Sequence changes in a minibinder against an HMG box protein

The target is an HMG box domain-containing protein from Rhizophagus irregularis.

Target sequence: MQEIIEANRRTLRENIDQNRLEFFPPPTLDPVITLDRLSYVNRRHPRNKSVTGFGILRYYVSLQGQIINCDEAVVGRVATEVWKSATAAEKRDYTNLSNQVKALIASQNRS

Starting binder sequence: MAERLYRSFQWLSRIFENANPENQPYVFKHAELDYRDAVRYGGKPEHLEEMRRKLEAYEAQVRANAAAQ

Backbone model:
């Protein structure tokens, strides 16, 4: 069991590293699209967490994880590893997007 | 932005084709969202046609898998 978890983690990480351009910059910089995607995932797996740059990256990592049917714990570990290895510029693209999504949510809640 | 959505769709298409059947509906929905948004932002006609064709095939696959239960 532990060996399978570590193999899945390594495989997922390698897949992301080999396809880095699919993750950096984010596939879309449109906060409306991003919010739609995060909302769909939250309805299936409610997480009760605010929108962050890391959270958006984790979403895209979870899509890659579907190839090998990784559980959420493996997805989270790999997303953390990838985030820690990302450059400041790479992180900035995600955090800027997350701020735009937060502003959109705030706007929708007041109307 | 339409070019990035097409690239995202191509990535999700690869994921769909390699995913377990139980995960394919989830991946299909996200690919469908990429197509919807590519249409909204004015993607190239040849890209939109490709995405439409692939989504039809993927939907048929999802239905076939569900029927084979």

All structures here, and the effect of every change, are computed predictions rather than measurements.

The first candidate carries I15Y, in the binder's first helix. Swap it in and the design ends up a weaker predicted binder than the start. A branched aliphatic side chain gives way to a larger aromatic one with a polar tip. Neither version is placed reliably on the target, so no contact explains the decline. The start remains the best design so far.

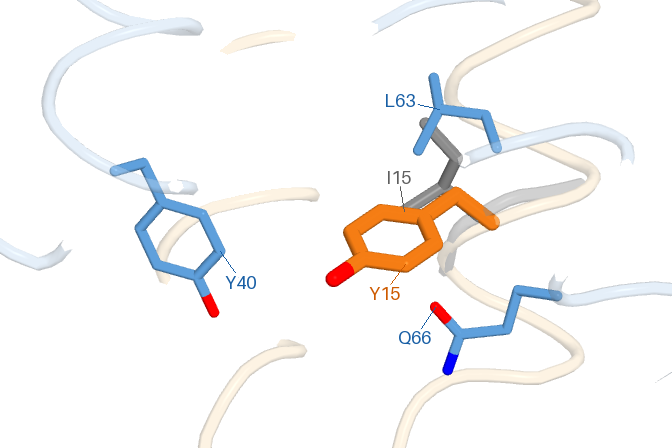
I15Y with the old binder laid onto the new pose, showing the old side chain in gray, the new one in orange, and target Tyr40, Leu63 and Gln66 in blue. These views use one predicted model apiece and draw its polar contacts as dashes; the text follows the consensus of the predictions, so the two can differ.

When R14D and N23D are introduced together, predicted binding declines. Each binder helix gains a carboxylate, and the first also loses a positive charge. The binding geometry is still uncertain and the two effects cannot be separated. Neither change is kept.

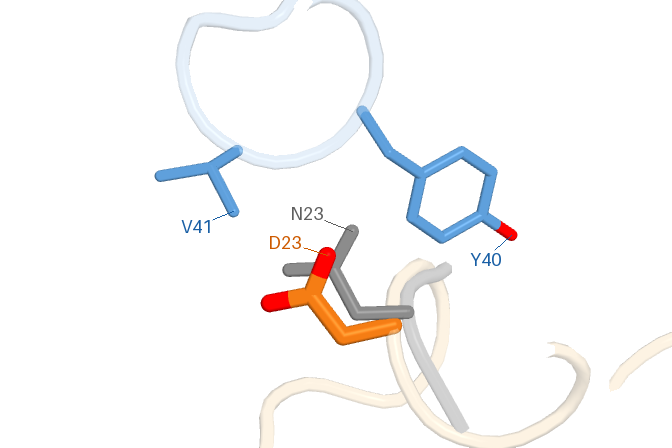
N23D with the old binder laid onto the new pose, alongside target Tyr40 and Val41.

The next candidate tries E22S; binding holds about steady, per the model. A long acidic side chain in the binder's second helix becomes a short neutral one, with no dependable pose before or after. The starting design stays.

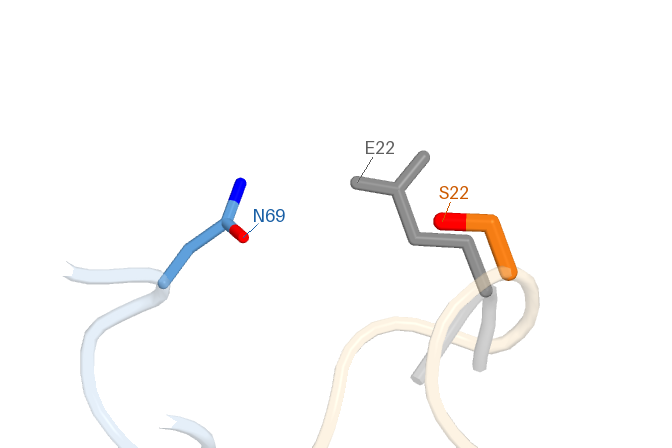
E22S, shown with target Asn69.

Swap in W11Y and L33Q and the binder is predicted to end up weaker. The first shrinks an aromatic ring system in the first helix, and the second puts an amide in place of a hydrophobic side chain in the second. Lost nonpolar surface could matter, but without a trustworthy pose neither change can be singled out. Both are dropped.

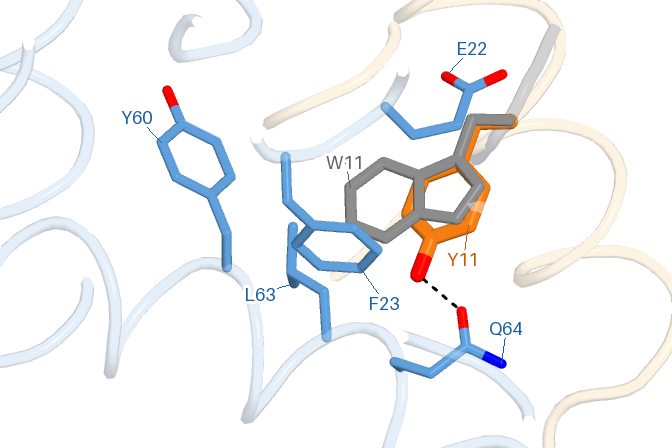
W11Y, shown with target Glu22, Phe23, Tyr60, Leu63 and Gln64.

When N23L is introduced, modelled binding declines. Leucine is close to asparagine in size, but its side chain cannot form hydrogen bonds. The complex is too uncertain to show whether that is the cause, and the binder keeps Asn23.

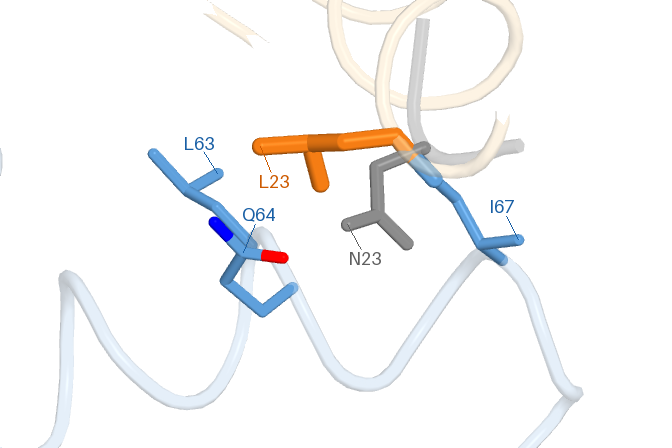
N23L with the old binder laid onto the new pose, alongside target Leu63, Gln64 and Ile67.

Next is L5F; computed binding drops. This position early in the first helix stays hydrophobic but takes on a bulkier, rigid ring. There are no reliable contacts to interpret, and the change is set aside.

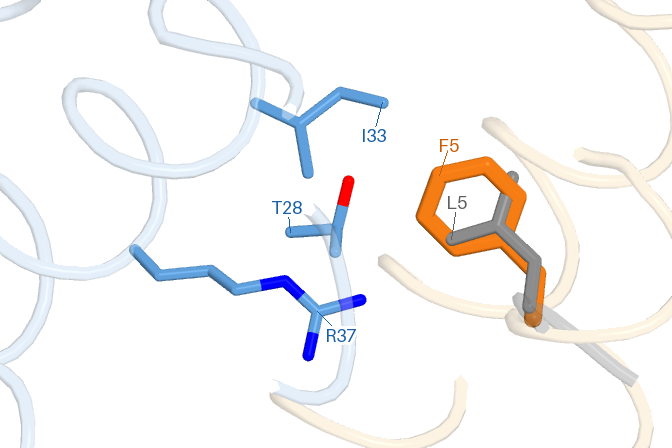
L5F, shown with target Thr28, Ile33 and Arg37.

Swap in H30D and the result is a weaker binder, by prediction. An imidazole ring in the second helix becomes a short, negatively charged side chain. Neither design settles into a clear position on the target, so the reason is open. The start is still the best design so far.

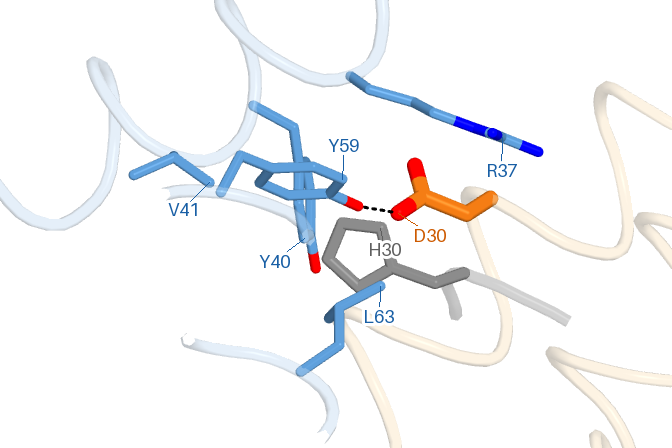
H30D, shown with target Arg37, Tyr40, Val41, Tyr59 and Leu63.

When S8F and N18Q are introduced together, predicted binding improves. The binder now has a credible pose, with both new side chains reaching the target from the first helix. Binder Phe8 rests against target Pro27 and Tyr60, while binder Gln18 lies against target Ile67. Proline and tyrosine rings are good partners for a phenyl ring, which offers far more nonpolar surface than serine, and glutamine's extra methylene may help it reach the isoleucine. Either change could be responsible, and both are carried forward.

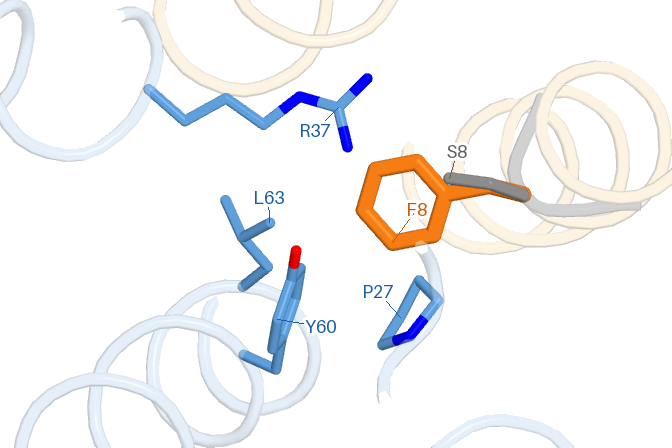
S8F, shown with target Pro27, Arg37, Tyr60 and Leu63.

The next candidate adds N23D alone to this design; binding drops, per the model. Binder Asn23 hydrogen bonds to target Asn69 and to the backbone of target Gln66, whereas with aspartate the pose becomes uncertain again. An amide can donate hydrogen bonds and a carboxylate cannot. A need for that donor would also fit the earlier decline with leucine. Asn23 stays.

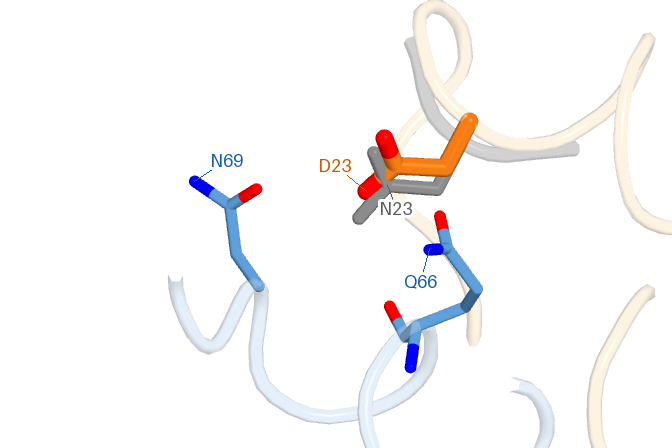
N23D, shown with target Gln66 and Asn69.

Swap in E22L and the candidate is expected to bind much like the best design so far. Neither glutamate nor leucine at binder position 22 holds a consistent contact here. Elsewhere, the target's own Glu22 loses its salt bridge to binder Arg7 and gains packing from binder Trp11. As with serine, the side chain at binder position 22 seems to matter little, and the change is not kept.

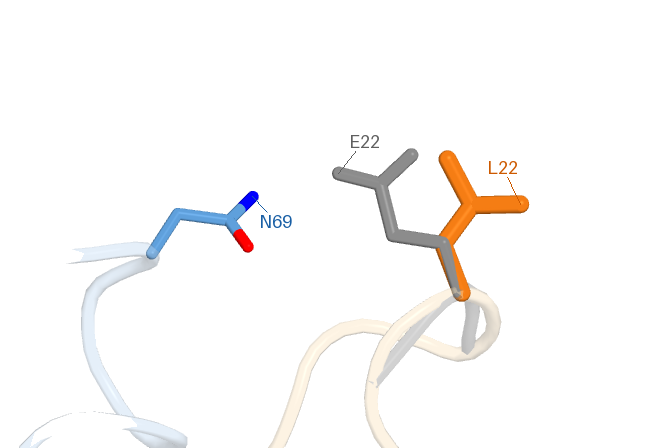
E22L, shown with target Asn69.

When R7N is introduced, predicted binding improves greatly. In the first helix, binder Arg7 lies against target Glu22 and forms a salt bridge with it, while Asn7 makes no lasting contact. The gains appear elsewhere: binder Met1 meets target Ile33, binder Ile15 meets target Leu63, and binder Leu33 meets target Asp36. Polar links disappear, namely the hydrogen bonds from binder Arg4 to the backbone of target Pro25 and from binder Tyr41 to target Asp30, and the salt bridge from binder Asp37 to target Arg37. Removing the long arginine may let the helices settle into a better packed arrangement, worth more than the lost links. R7N is carried forward.

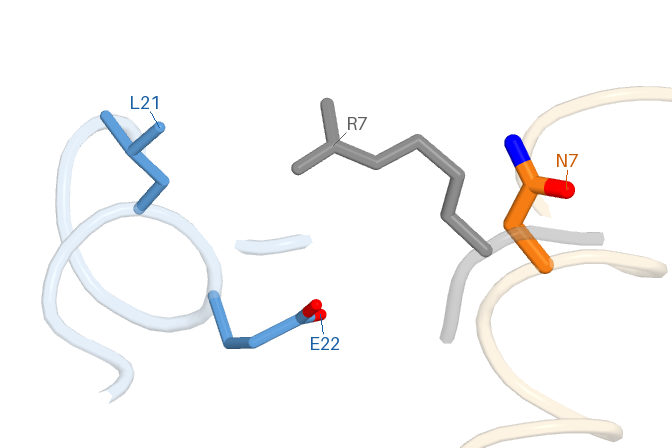
R7N, shown with target Leu21 and Glu22.

Next is L33M; modelled binding rises. From the second helix, binder Leu33 touches target Asp36, Arg37 and Tyr40, whereas Met33 keeps only Tyr40. Binder Arg14 gains a salt bridge to target Glu22, binder Arg4 loses a hydrogen bond to the backbone of target Pro27, and binder Leu12 leaves target Leu63. Flexible, unbranched methionine may fit the tyrosine ring more comfortably, though the contacts alone do not settle the cause. L33M joins the best design so far.

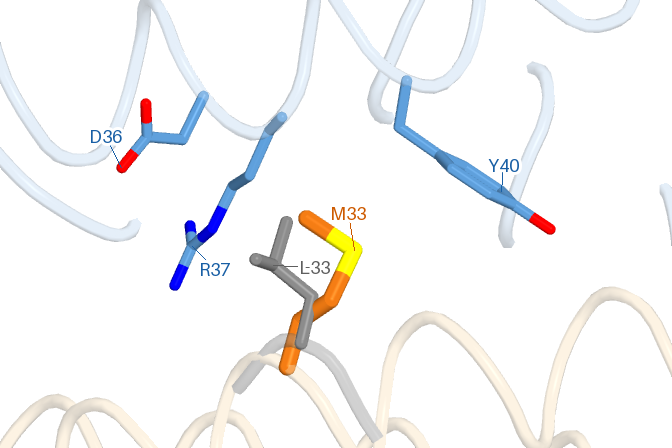
L33M, shown with target Asp36, Arg37 and Tyr40.

Swap in F8I and Q18R and the design ends up a far weaker predicted binder. Binder Phe8 spans target Pro27, Arg37 and Tyr60, but Ile8 reaches only Pro27. Binder Arg18 still lies against target Ile67, as glutamine does, and binder Asp37 regains its salt bridge to target Arg37. Loss of the broad aromatic face is a plausible cause, although the added charge at position 18 cannot be excluded. Both changes are dropped.

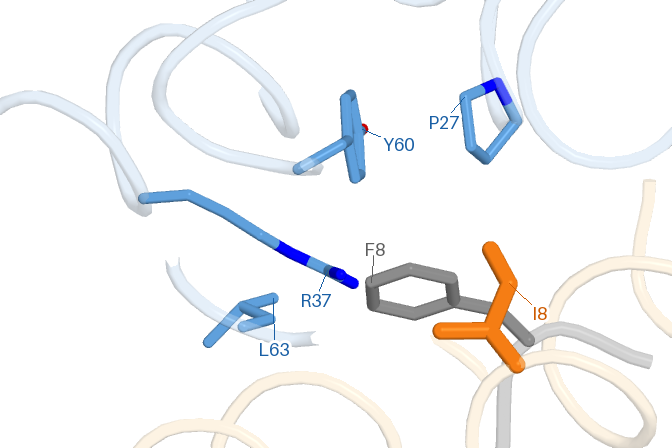
F8I, shown with target Pro27, Arg37, Tyr60 and Leu63.

When R4Y is introduced, computed binding declines sharply. Near the start of the first helix, binder Arg4 only grazes the target loop at Pro26, Pro27 and Leu29, and Tyr4 just brushes Pro27. Target Arg37 loses its packing with binder Phe8 and pairs with binder Asp37, which also meets target Ile33. Since the direct contacts are so light, the cost may come from this wider rearrangement. Arg4 stays.

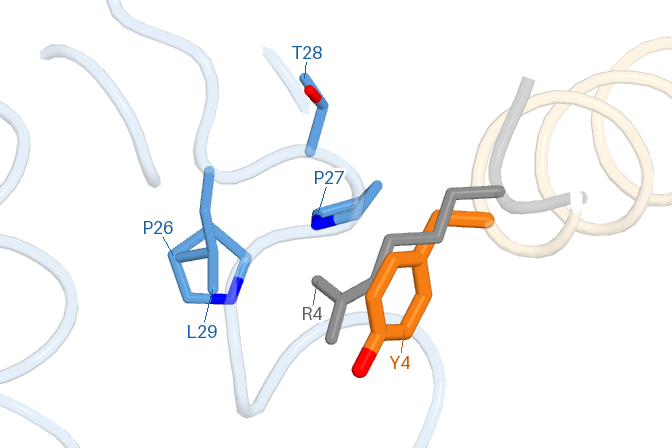
R4Y, shown with target Pro26, Pro27, Thr28 and Leu29.

The next candidate tries Y41W; binding drops steeply, per the model. Binder Tyr41, late in the second helix, sits against target Ile33, while Trp41 makes only glancing contact with target Asp30 and Ile33. The larger indole apparently cannot sit where the phenol does. Binder Arg4 gains a hydrogen bond to the backbone of target Pro27 and binder Asp37 reaches target Ile33, but these do not compensate. Tyr41 is retained.

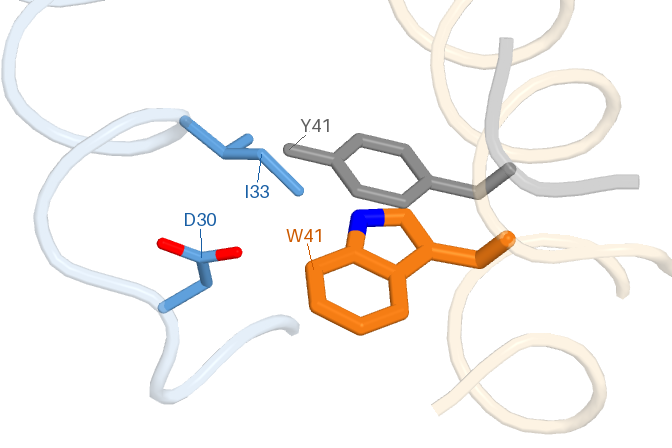
Y41W, shown with target Asp30 and Ile33.

Swap in F8Y and the binder is predicted to end up much weaker. Binder Tyr8 keeps target Pro27 and Tyr60 but loses Arg37, and binder Trp11 comes away from target Tyr60. Binder Asp37 gains packing against target Ile33 and a salt bridge to target Arg37, while binder Tyr41 hydrogen bonds to target Asp30. Only a hydroxyl has been added, which suggests a snug site suited to a ring with a nonpolar tip. That reading also fits the serine and isoleucine designs. Phe8 stays.

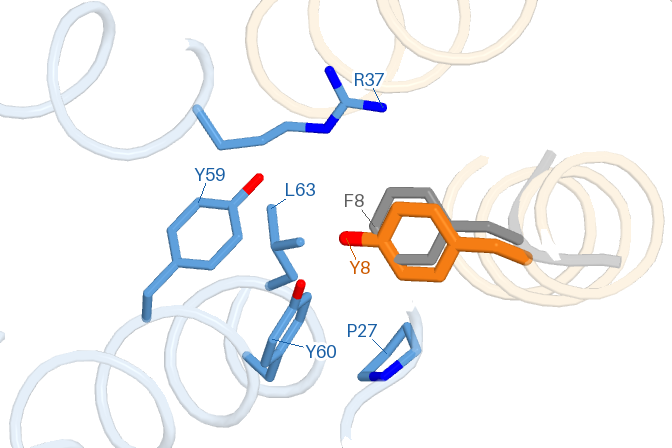
F8Y, shown with target Pro27, Arg37, Tyr59, Tyr60 and Leu63.

When L5P is introduced, modelled binding declines greatly. Binder Leu5 lightly touches target Ile33 and Arg37, and Pro5 has no persistent partner. Binder Met1 loses target Asp30, and binder Arg4 comes close to the likewise positive target Arg37. Proline lacks the backbone NH that a helix uses for hydrogen bonding, so it may distort the binder's N-terminal end. With phenylalanine also unfavorable earlier, both shape and helix geometry may count here. Leu5 is kept.

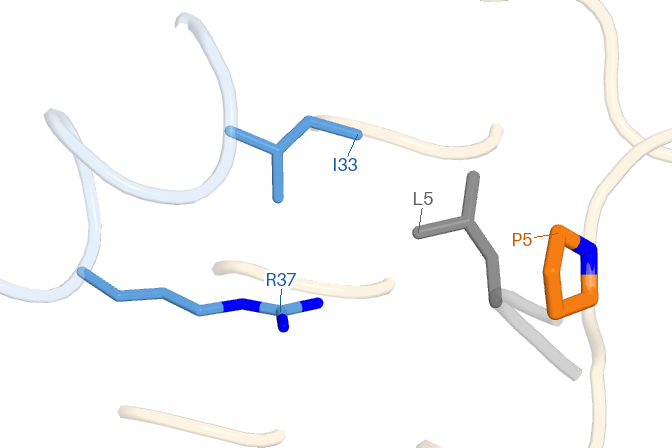
L5P, shown with target Ile33 and Arg37.

Next is I15K; predicted binding drops a long way. Both side chains lie against target Ile67 from the first helix, but with lysine, binder Phe8 loses target Arg37, and binder Trp11 loses its packing against target Tyr60 and its hydrogen bond to target Gln64. New contacts from binder Arg4 to target Pro25, and from binder Asp37 to target Ile33 and Arg37, do not make up for this. A long side chain with a polar end probably suits this hydrophobic patch poorly, as may also be true of tyrosine. The change is dropped.

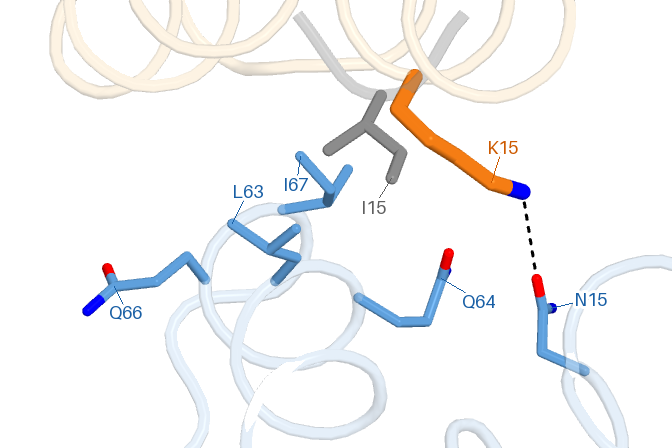
I15K, shown with target Asn15, Leu63, Gln64, Gln66 and Ile67.

The best design overall carries R7N, S8F, N18Q and L33M. It is predicted to bind far better than the start, with a confidently modelled interface.

Final binder sequence: MAERLYNFFQWLSRIFEQANPENQPYVFKHAEMDYRDAVRYGGKPEHLEEMRRKLEAYEAQVRANAAAQ

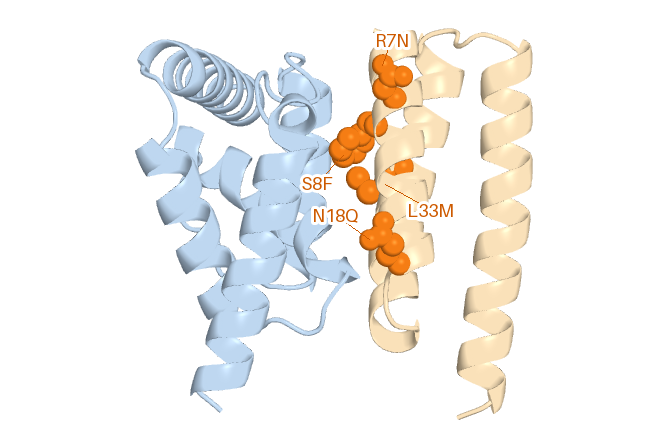
The whole final complex, with the target in pale blue, the binder in pale orange and the side chains that differ from the start as orange spheres.

The predictions favor a first helix that presents aromatic and aliphatic side chains to this target. Binder Phe8 lies against target Pro27, Arg37 and Tyr60. Binder Trp11 covers target Glu22, Phe23, Tyr60, Leu63 and Gln64, hydrogen bonding to the last. Binder Ile15 and Gln18 meet target Ile67, and binder Arg14 pairs with target Glu22, while position 7 does better with a short neutral amide than with arginine.

On the second helix, the predictions favor an amide at binder position 23, for hydrogen bonds to target Asn69 and the backbone of target Gln66 and Ile68. They also favor binder Met33 against target Tyr40 and binder Tyr41 against target Ile33. In the final model, binder Tyr26, Lys29 and His30 also gather around target Tyr40, binder His30 hydrogen bonds to target Tyr59, and binder Asp34 pairs with target Arg37, though of these only His30 is tested by a change.

The predictions argue against a hydroxyl on the ring at binder position 8, lysine or tyrosine at 15, aspartate or leucine at 23, aspartate at 30 and tryptophan at 41. Even the lightly engaged binder Arg4 and Leu5 do better than their tested replacements. An extra salt bridge is no assurance of progress: the one between binder Asp37 and target Arg37 appears in several candidates predicted to bind far more weakly, each of which also loses the packing of binder position 8 against that arginine.